Tuning a minibinder against phage baseplate assembly protein V

The starting design is a 63-residue minibinder whose two helices lie against loops and short strand segments of phage baseplate assembly protein V from Burkholderiales, or possibly one domain of it. Every structure and effect described here comes from computational prediction, not from measurement.

Target: MNELQEQQAVYKTGVVSAIDPKGVKARVRFDDLDGLETAMIPVGQRKTHQDKDYWMPDVGEHVACLMDANLEDGVVVCAIYSDEDSPPTDDPDLRMVRFKDGAEVAYDRAAHTLTVRGVERVVVEASQEIEFRAPSVRFTGNVHVEGTLMDEGGNSNHHTH

Starting binder: MEEERRKLERIMRILRREYRKVFRKYRKLKNSGEDYSEIREKLYRVRRKMHAIQDKIDKLLAA

Predicted structure:
Amino acid sequence: MNELQEQQAVYKTGVVSAIDPKGVKARVRFDDLDGLETAMIPVGQRKTHQDKDYWMPDVGEHVACLMDANLEDGVVVCAIYSDEDSPPTDDPDLRMVRFKDGAEVAYDRAAHTLTVRGVERVVVEASQEIEFRAPSVRFTGNVHVEGTLMDEGGNSNHHTH
Amino acid sequence: MEEERRKLERIMRILRREYRKVFRKYRKLKNSGEDYSEIREKLYRVRRKMHAIQDKIDKLLAA
Repeated sequence: MNELQEQQAVYKTGVVSAIDPKGVKARVRFDDLDGLETAMIPVGQRKTHQDKDYWMPDVGEHVACLMDANLEDGVVVCAIYSDEDSPPTDDPDLRMVRFKDGAEVAYDRAAHTLTVRGVERVVVEASQEIEFRAPSVRFTGNVHVEGTLMDEGGNSNHHTH
Repeated sequence: MEEERRKLERIMRILRREYRKVFRKYRKLKNSGEDYSEIREKLYRVRRKMHAIQDKIDKLLAA
């Protein structure tokens, strides 16, 4: 008998049954164990010290966990896709996040395209400068400039103030 | 407040010991295919008690 085998963590998958967004914890239900639920256990995040990364699972999320042998305590490692939750794409050239309200941020490396869509509002704030570098920049809506506008090409079609 | 927290933590330690005994028996019976309905019910009772005690501890820490 190897003493280290008696101390080994148990891998299990389950479904999130409760969340604590402030504590960054979740309760997980194991249906293969007749619905046995964990304590509120930590939800793993990609970065916590100094830089912060934060994304909570929802209730109903299928997750992978590392647990102690008695399934008392452990950690949620990550969400996993399942029959209940289809992935948003089958394209390995996409890296993307899609939110349930339809918002999406995606980079498609085959098309060399960054897309932000499905949002109602975009706020970009910089303390020094925002710069666009492209042969062209197109706006389809109204543009309001509170400061001065320099038009070195001289093609302003109207000015007031 | 400190006295009540120590009382609840003592209760939780007792419940954890009971949970471990019940869980081992539950796992053994379930894996062997034997009737485990009685031990399953006991497992749920202990787990519910543990959750209730933990909720009380959490409320004291938030106050």

The binder's first helix reaches the target loop from Ala69 to Glu72 and, further along, target Leu33 and Asp34. The connecting loop also meets Asp34, and the second helix runs from there past target Leu36, Glu37 and Thr38 to Arg27. Substitutions are always in the binder, and each variant is built on the baseline, meaning the best design so far.

The first variant combines F23N and R47W. Binder Phe23 rests against target Leu36, Asn70 and Leu71, while Arg47 hydrogen bonds to the backbone of target Glu37 and touches Thr38. The predicted call is much worse. No reliable binding pose emerges. A polar amide probably suits the leucines poorly, and a rigid indole may not reach the backbone as arginine does, but either could be responsible.

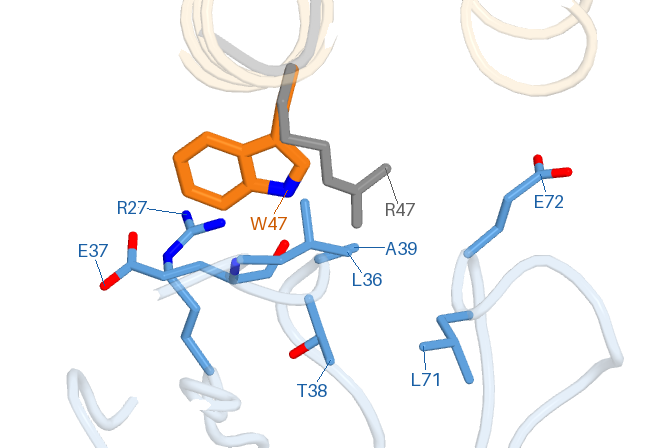
R47W overlaid on the baseline pose near target Glu37 and Thr38, with the old side chain gray, the new one orange and target residues blue. Here and below, any dashes link polar atoms that lie close in one sampled model; the description keeps to bonds found in a majority of the models.

Next come Y19F and R20I. Binder Tyr19 and Arg20 both touch target Asn70 and Glu72, the tyrosine bonding to the Asn70 backbone and the arginine forming a salt bridge with Glu72. For this pair, predicted binding is lower. The binder docks differently, with Phe19 against target Leu33 and Leu36, and Ile20 against Leu36, Asn70 and Leu71. Losing both polar anchors plausibly lets the helix move toward the leucines.

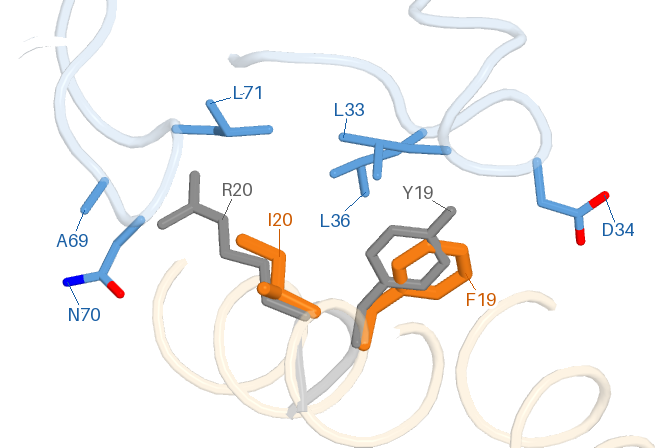
Y19F and R20I near target Leu33, Leu36, Asn70 and Leu71, with the old binder overlaid on the new pose.

R20I is then paired with F23L, changing the arginine that bridges to target Glu72 and the ring that covers Leu36, Asn70 and Leu71. Compared with the baseline, this is expected to bind far more loosely. The model cannot place the binder with confidence. Giving up a charge pair and some nonpolar surface together may be too much.

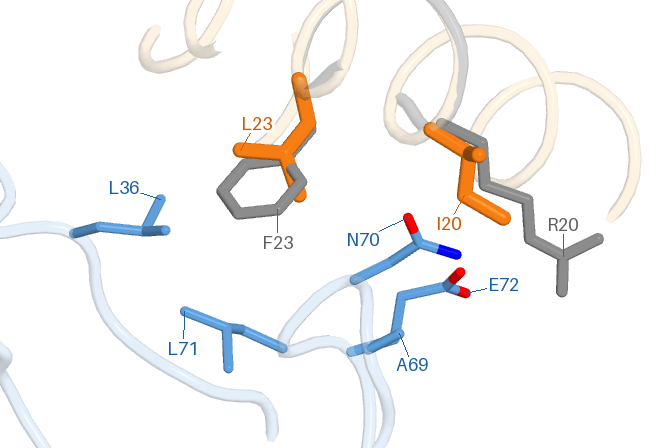
R20I and F23L overlaid on the baseline pose beside target Asn70, Leu71 and Glu72.

Y19W and Y36M replace the tyrosine bonded to the target's Asn70 backbone and the loop tyrosine lying against target Asp34. The computed verdict is a gain, and this becomes the baseline. Trp19 keeps the backbone bond and the Glu72 contact while reaching target Leu36, and binder Arg16 picks up a salt bridge to Glu72. Met36 makes no consistent contact. Binder Phe23 lets go of Leu36, Lys30 loses its bridge to Asp34, and Arg47 leaves Thr38. The indole, a larger ring that still donates a hydrogen bond, looks helpful, though this pair alone cannot establish that.

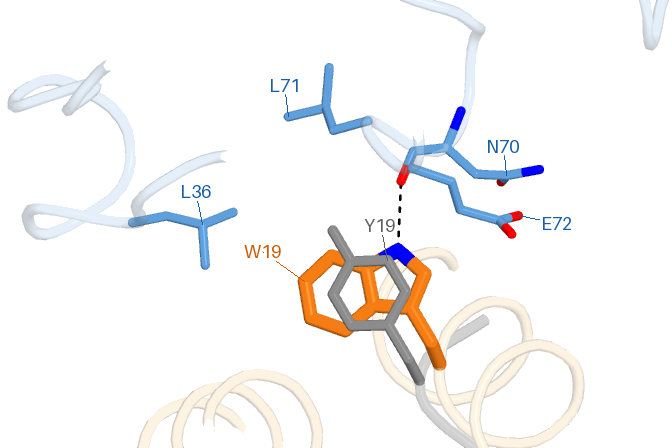
Y19W beside target Leu36, Asn70 and Glu72.

Y26A and R40M both act around target Asp34. Binder Tyr26 hydrogen bonds to it and touches Leu33, and Arg40 forms a salt bridge with it. The predicted call is much worse. There is no dependable pose, perhaps because the carboxylate loses two polar partners at once.

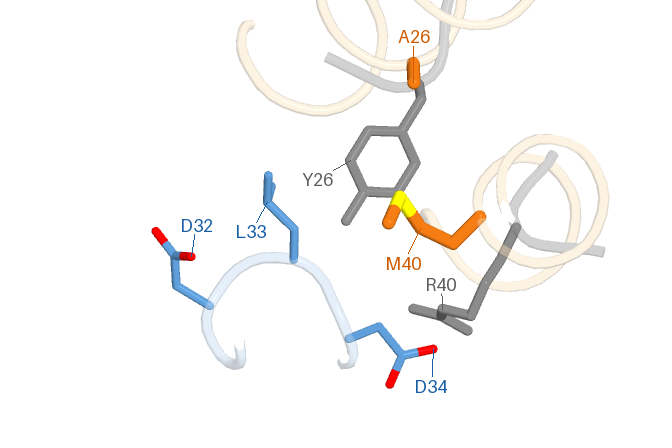
Y26A and R40M near target Asp32, Leu33 and Asp34.

R20F and F23V alter the arginine paired with target Glu72 and the phenylalanine now touching Asn70 and Leu71. For these substitutions, modelled binding is far lower. The binder finds no convincing position. Phenylalanine cannot replace the charge, and valine is short and a poor helix former, so both are suspects.

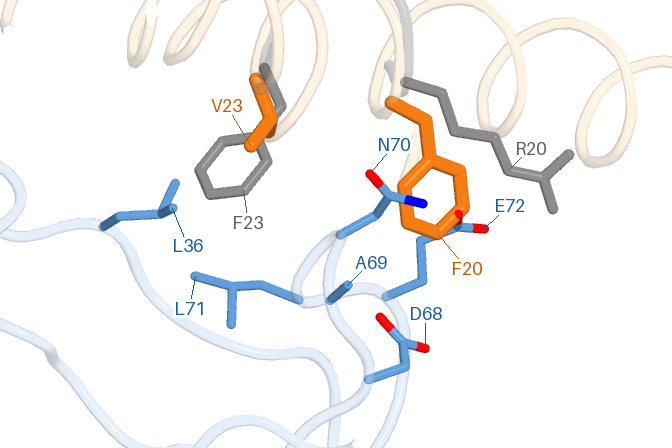
R20F and F23V overlaid on the baseline pose near target Asn70, Leu71 and Glu72.

W19L and Y44V exchange two aromatics. Binder Trp19 spans target Leu36, Asn70 and Glu72, and Tyr44 lies against target Asp34 and bonds to its backbone. Relative to the baseline, the prediction is much looser binding. No trustworthy complex results. Both replacements are smaller and lack a side-chain donor, which likely leaves too little contact.

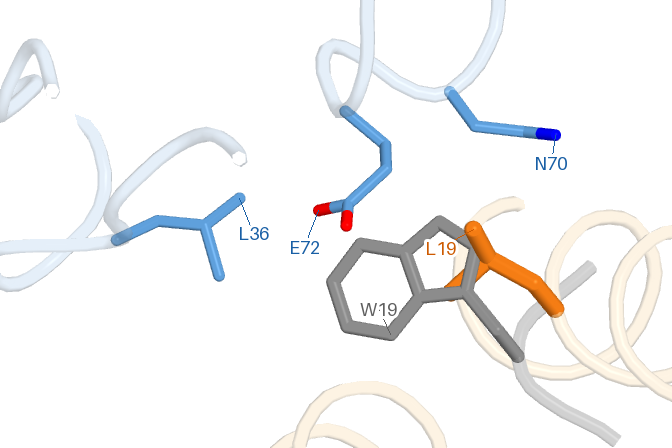
W19L near target Leu36, Asn70 and Glu72.

Y44F, on its own, removes the hydroxyl from the tyrosine bonded to the target's Asp34 backbone. The computed verdict is a gain, and Phe44 joins the baseline. The hydrogen bond goes, but the ring now lies along target Asp34, Gly35 and Leu36. Glycine leaves the backbone accessible to a flat ring, and that broader fit seems to be worth more than the bond.

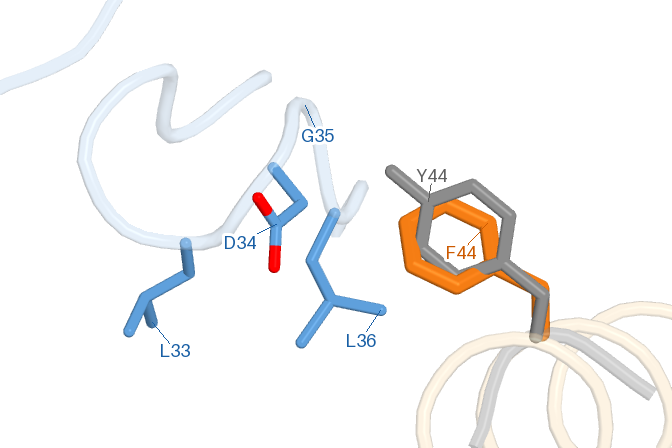
Y44F alongside target Asp34, Gly35 and Leu36.

L43D and H51F are both on the second helix. Binder Leu43 touches target Leu36, while His51 sits against target Arg27 and hydrogen bonds to it and to the Thr38 backbone. The predicted call is much worse. The pose is too uncertain to read. Burying a carboxylate against leucine is probably costly, and phenylalanine cannot make histidine's hydrogen bonds.

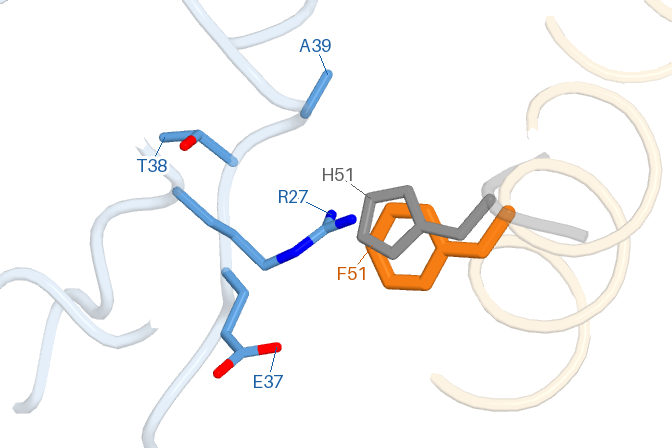
H51F overlaid on the baseline pose near target Arg27, Glu37 and Thr38.

E18K accompanies R20I in another variant. Binder Glu18 has no regular contact with the target, whereas Arg20 touches target Asn70 and bridges to Glu72. For this combination, expected binding is far lower. No credible docking appears. The lost salt bridge is the more obvious explanation, although the charge reversal could affect the binder's own helix.

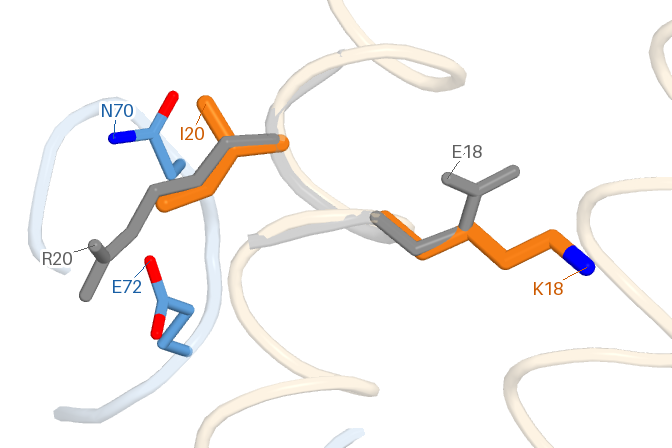
E18K and R20I overlaid on the baseline pose, with target Asn70 and Glu72.

L43F and R47K change two residues that touch target Leu36. In this baseline, binder Arg47 also bonds to the backbones of target Glu37 and Leu71. Against the baseline, the pair gives looser predicted binding. Both new residues still touch Leu36, but Lys47 keeps only the Leu71 bond, while binder His51 gains one to the Glu37 backbone. Arginine's broad guanidinium may span the two segments better than a single amine, though the bulkier Phe43 could also contribute.

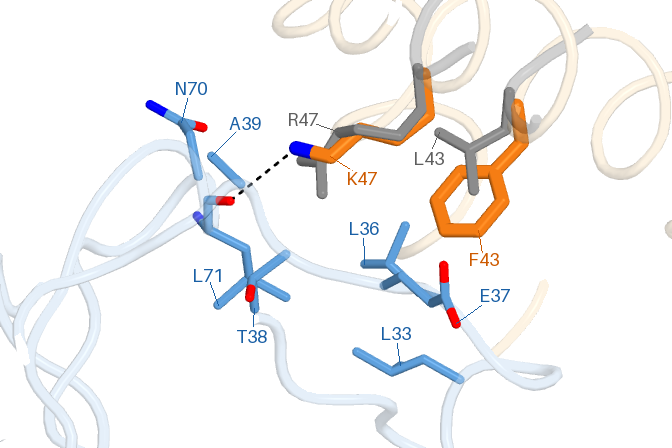
L43F and R47K near target Leu36, Glu37 and Leu71.

R16K and Y26Q affect the partners of two target acids: binder Arg16 bridges to Glu72, and Tyr26 hydrogen bonds to Asp34. The computed verdict is a large loss. The model settles on no clear pose. Both replacements could bond to a carboxylate in principle, so reach and shape may matter as well as polarity.

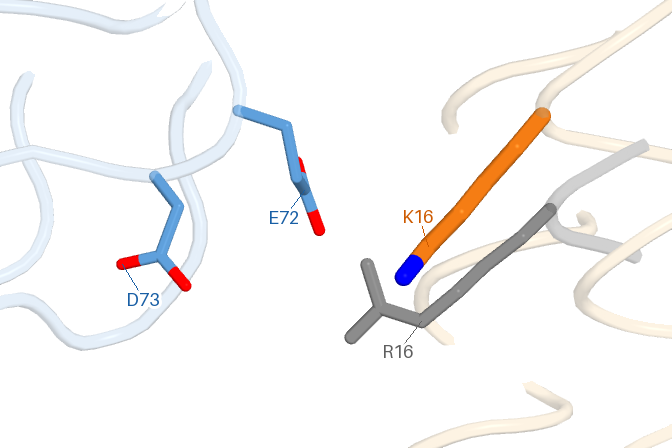
R16K near target Glu72 and Asp73.

R20Q with L43F changes the arginine at target Asn70 and Glu72, plus the leucine against target Leu36. The predicted call is worse. Gln20 leaves that loop and hydrogen bonds to target Glu6, while Phe43 stays on Leu36. A neutral bond probably does not repay the salt bridge, but Phe43 has now featured in both this loss and the one with R47K, so it remains a suspect.

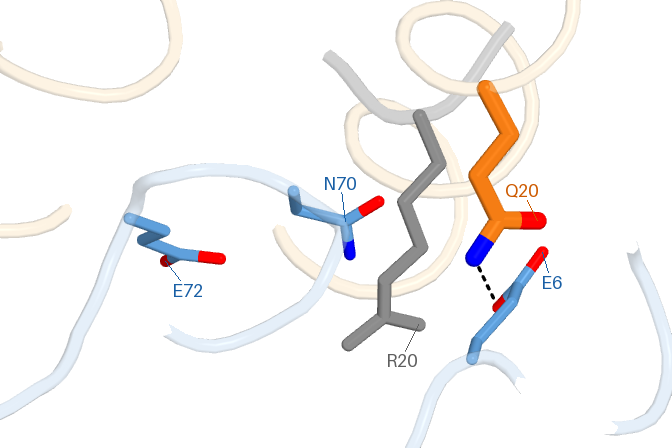
R20Q with target Glu6, Asn70 and Glu72.

R16K and W19H change binder Arg16, paired with target Glu72, and Trp19, which touches Leu36 and Glu72 and bonds to the Asn70 backbone. For this variant, predicted binding is lower. Lys16 has no lasting contact, His19 touches only Asn70, and even binder Arg20 loses Glu72. New links form from binder Tyr26 to the Leu33 backbone, Lys30 to Asp34 and Arg47 to the Asn70 backbone, but apparently cannot make up for releasing Glu72 and the ring's hold on Leu36.

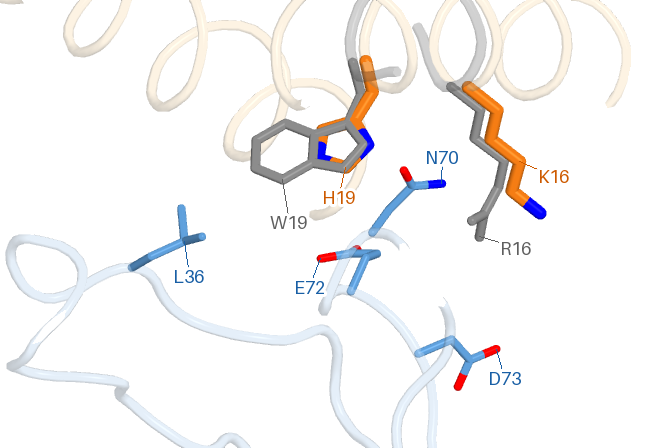
R16K and W19H near target Leu36, Asn70 and Glu72.

W19Y alone puts the starting tyrosine back in place of the indole spanning target Leu36, Asn70 and Glu72. Compared with the baseline, it produces looser modelled binding. Tyr19 keeps the Asn70 backbone bond and the Glu72 contact but misses Leu36. Binder Phe23 regains Leu36, Tyr26 bonds to the Leu33 backbone and Arg47 touches Thr38, without making up the difference. This isolates the benefit of tryptophan, likely its ability to bond and reach Leu36 at once.

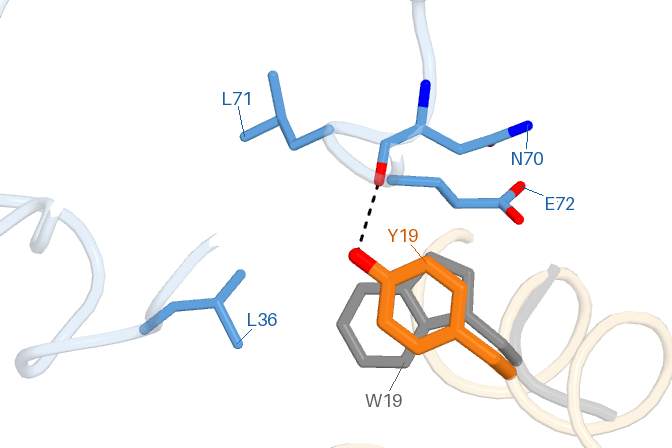
W19Y beside target Leu36, Asn70 and Glu72.

F23L and M36Y replace the ring against target Asn70 and Leu71 and the loop methionine that only grazes target Asp34. The computed verdict is a gain, and both are carried forward. Leu23 touches just Asn70, while the restored Tyr36 lies against Asp34 and hydrogen bonds to it. Binder Lys30 leaves Leu33 and bridges to Asp34, and Arg40 loses its own bridge there. The tyrosine's bond is a plausible cause, but the two effects are not separated. Leucine at 23, which fared badly alongside R20I, is at least tolerated here.

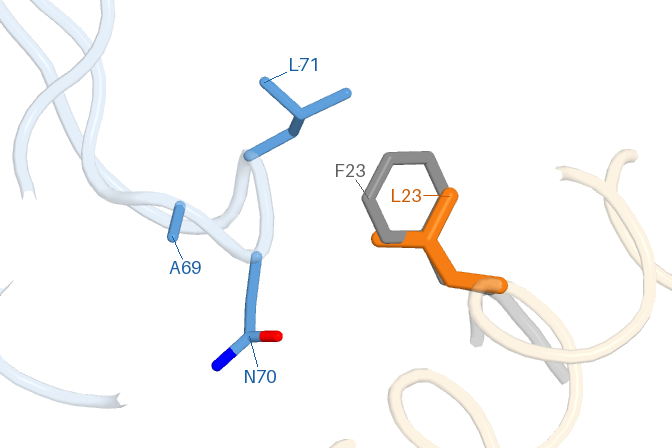
F23L near target Ala69, Asn70 and Leu71.

H51N replaces the histidine that touches target Arg27 and Glu37 and bonds to Arg27 and the Thr38 backbone. The predicted call is no real difference, so the baseline keeps His51. Asn51 retains the Thr38 bond and still touches Arg27. Binder Asp55 gains a salt bridge with target Arg27, while Arg47 loses its Glu37 backbone bond. These changes seem roughly to cancel.

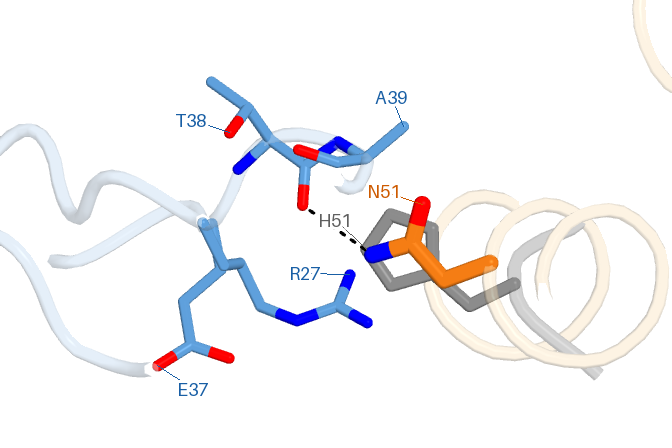
H51N near target Arg27, Glu37 and Thr38.

R16M and F44P replace an arginine bridged to target Glu72 and the ring along target Asp34, Gly35 and Leu36. For this pair, expected binding is far lower. The pose shifts, leaving Met16 without a stable contact and Pro44 touching only Asp34. Binder Trp19 also loses Glu72, Arg20 loses Asn70, and Tyr26 loses its Asp34 bond. Proline probably distorts the second helix, adding to the cost of the missing charge.

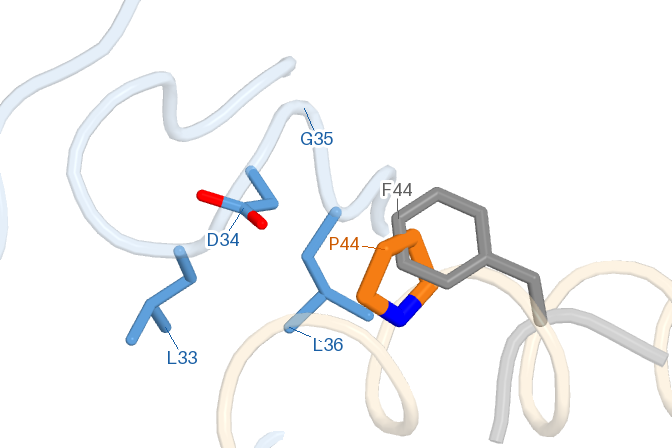
F44P near target Asp34, Gly35 and Leu36.

The best design overall is the baseline reached with F23L and M36Y. It differs from the start by Y19W, F23L and Y44F, has a confidently modelled interface, and is predicted to bind much better.

Final binder: MEEERRKLERIMRILRREWRKVLRKYRKLKNSGEDYSEIREKLFRVRRKMHAIQDKIDKLLAA

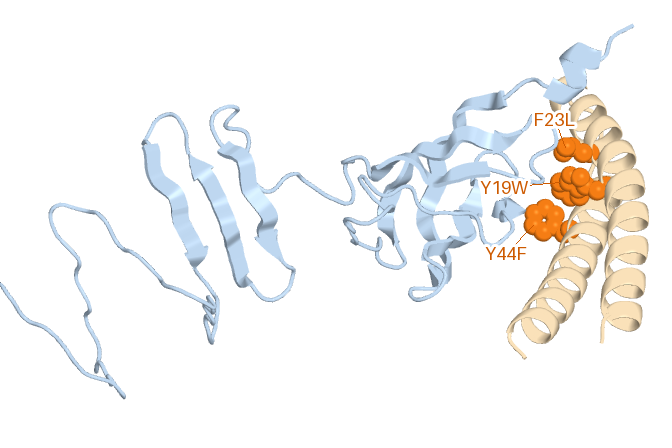
The final complex, with the target pale blue, the binder pale orange and side chains that differ from the start as orange spheres.

The predictions favor a binder that covers target Leu36 and supplies polar partners to the acids on either side. The clearest preferences, each supported by a single substitution, are tryptophan at binder position 19, reaching Leu36 while bonding to the Asn70 backbone, and phenylalanine at 44, lying along Asp34 to Leu36. Leu43 adds nonpolar contact with Leu36, and leucine is sufficient at 23 in the final setting.

For target Glu72, they favor arginines at binder positions 16 and 20. Around target Asp34, the preferred arrangement has Tyr26 and Tyr36 as donors, Lys30 as the charge partner and Arg40 alongside. Binder Arg47 links the backbones of target Glu37 and Leu71, and position 51 accepts histidine or asparagine for bonding to the Thr38 backbone.

The changes to avoid are replacing those arginines, even with lysine, shrinking the rings at 19, 26 or 44, putting aspartate or phenylalanine at 43, and introducing proline into the second helix. Most of these warnings come from paired substitutions, so they are less certain for any one position.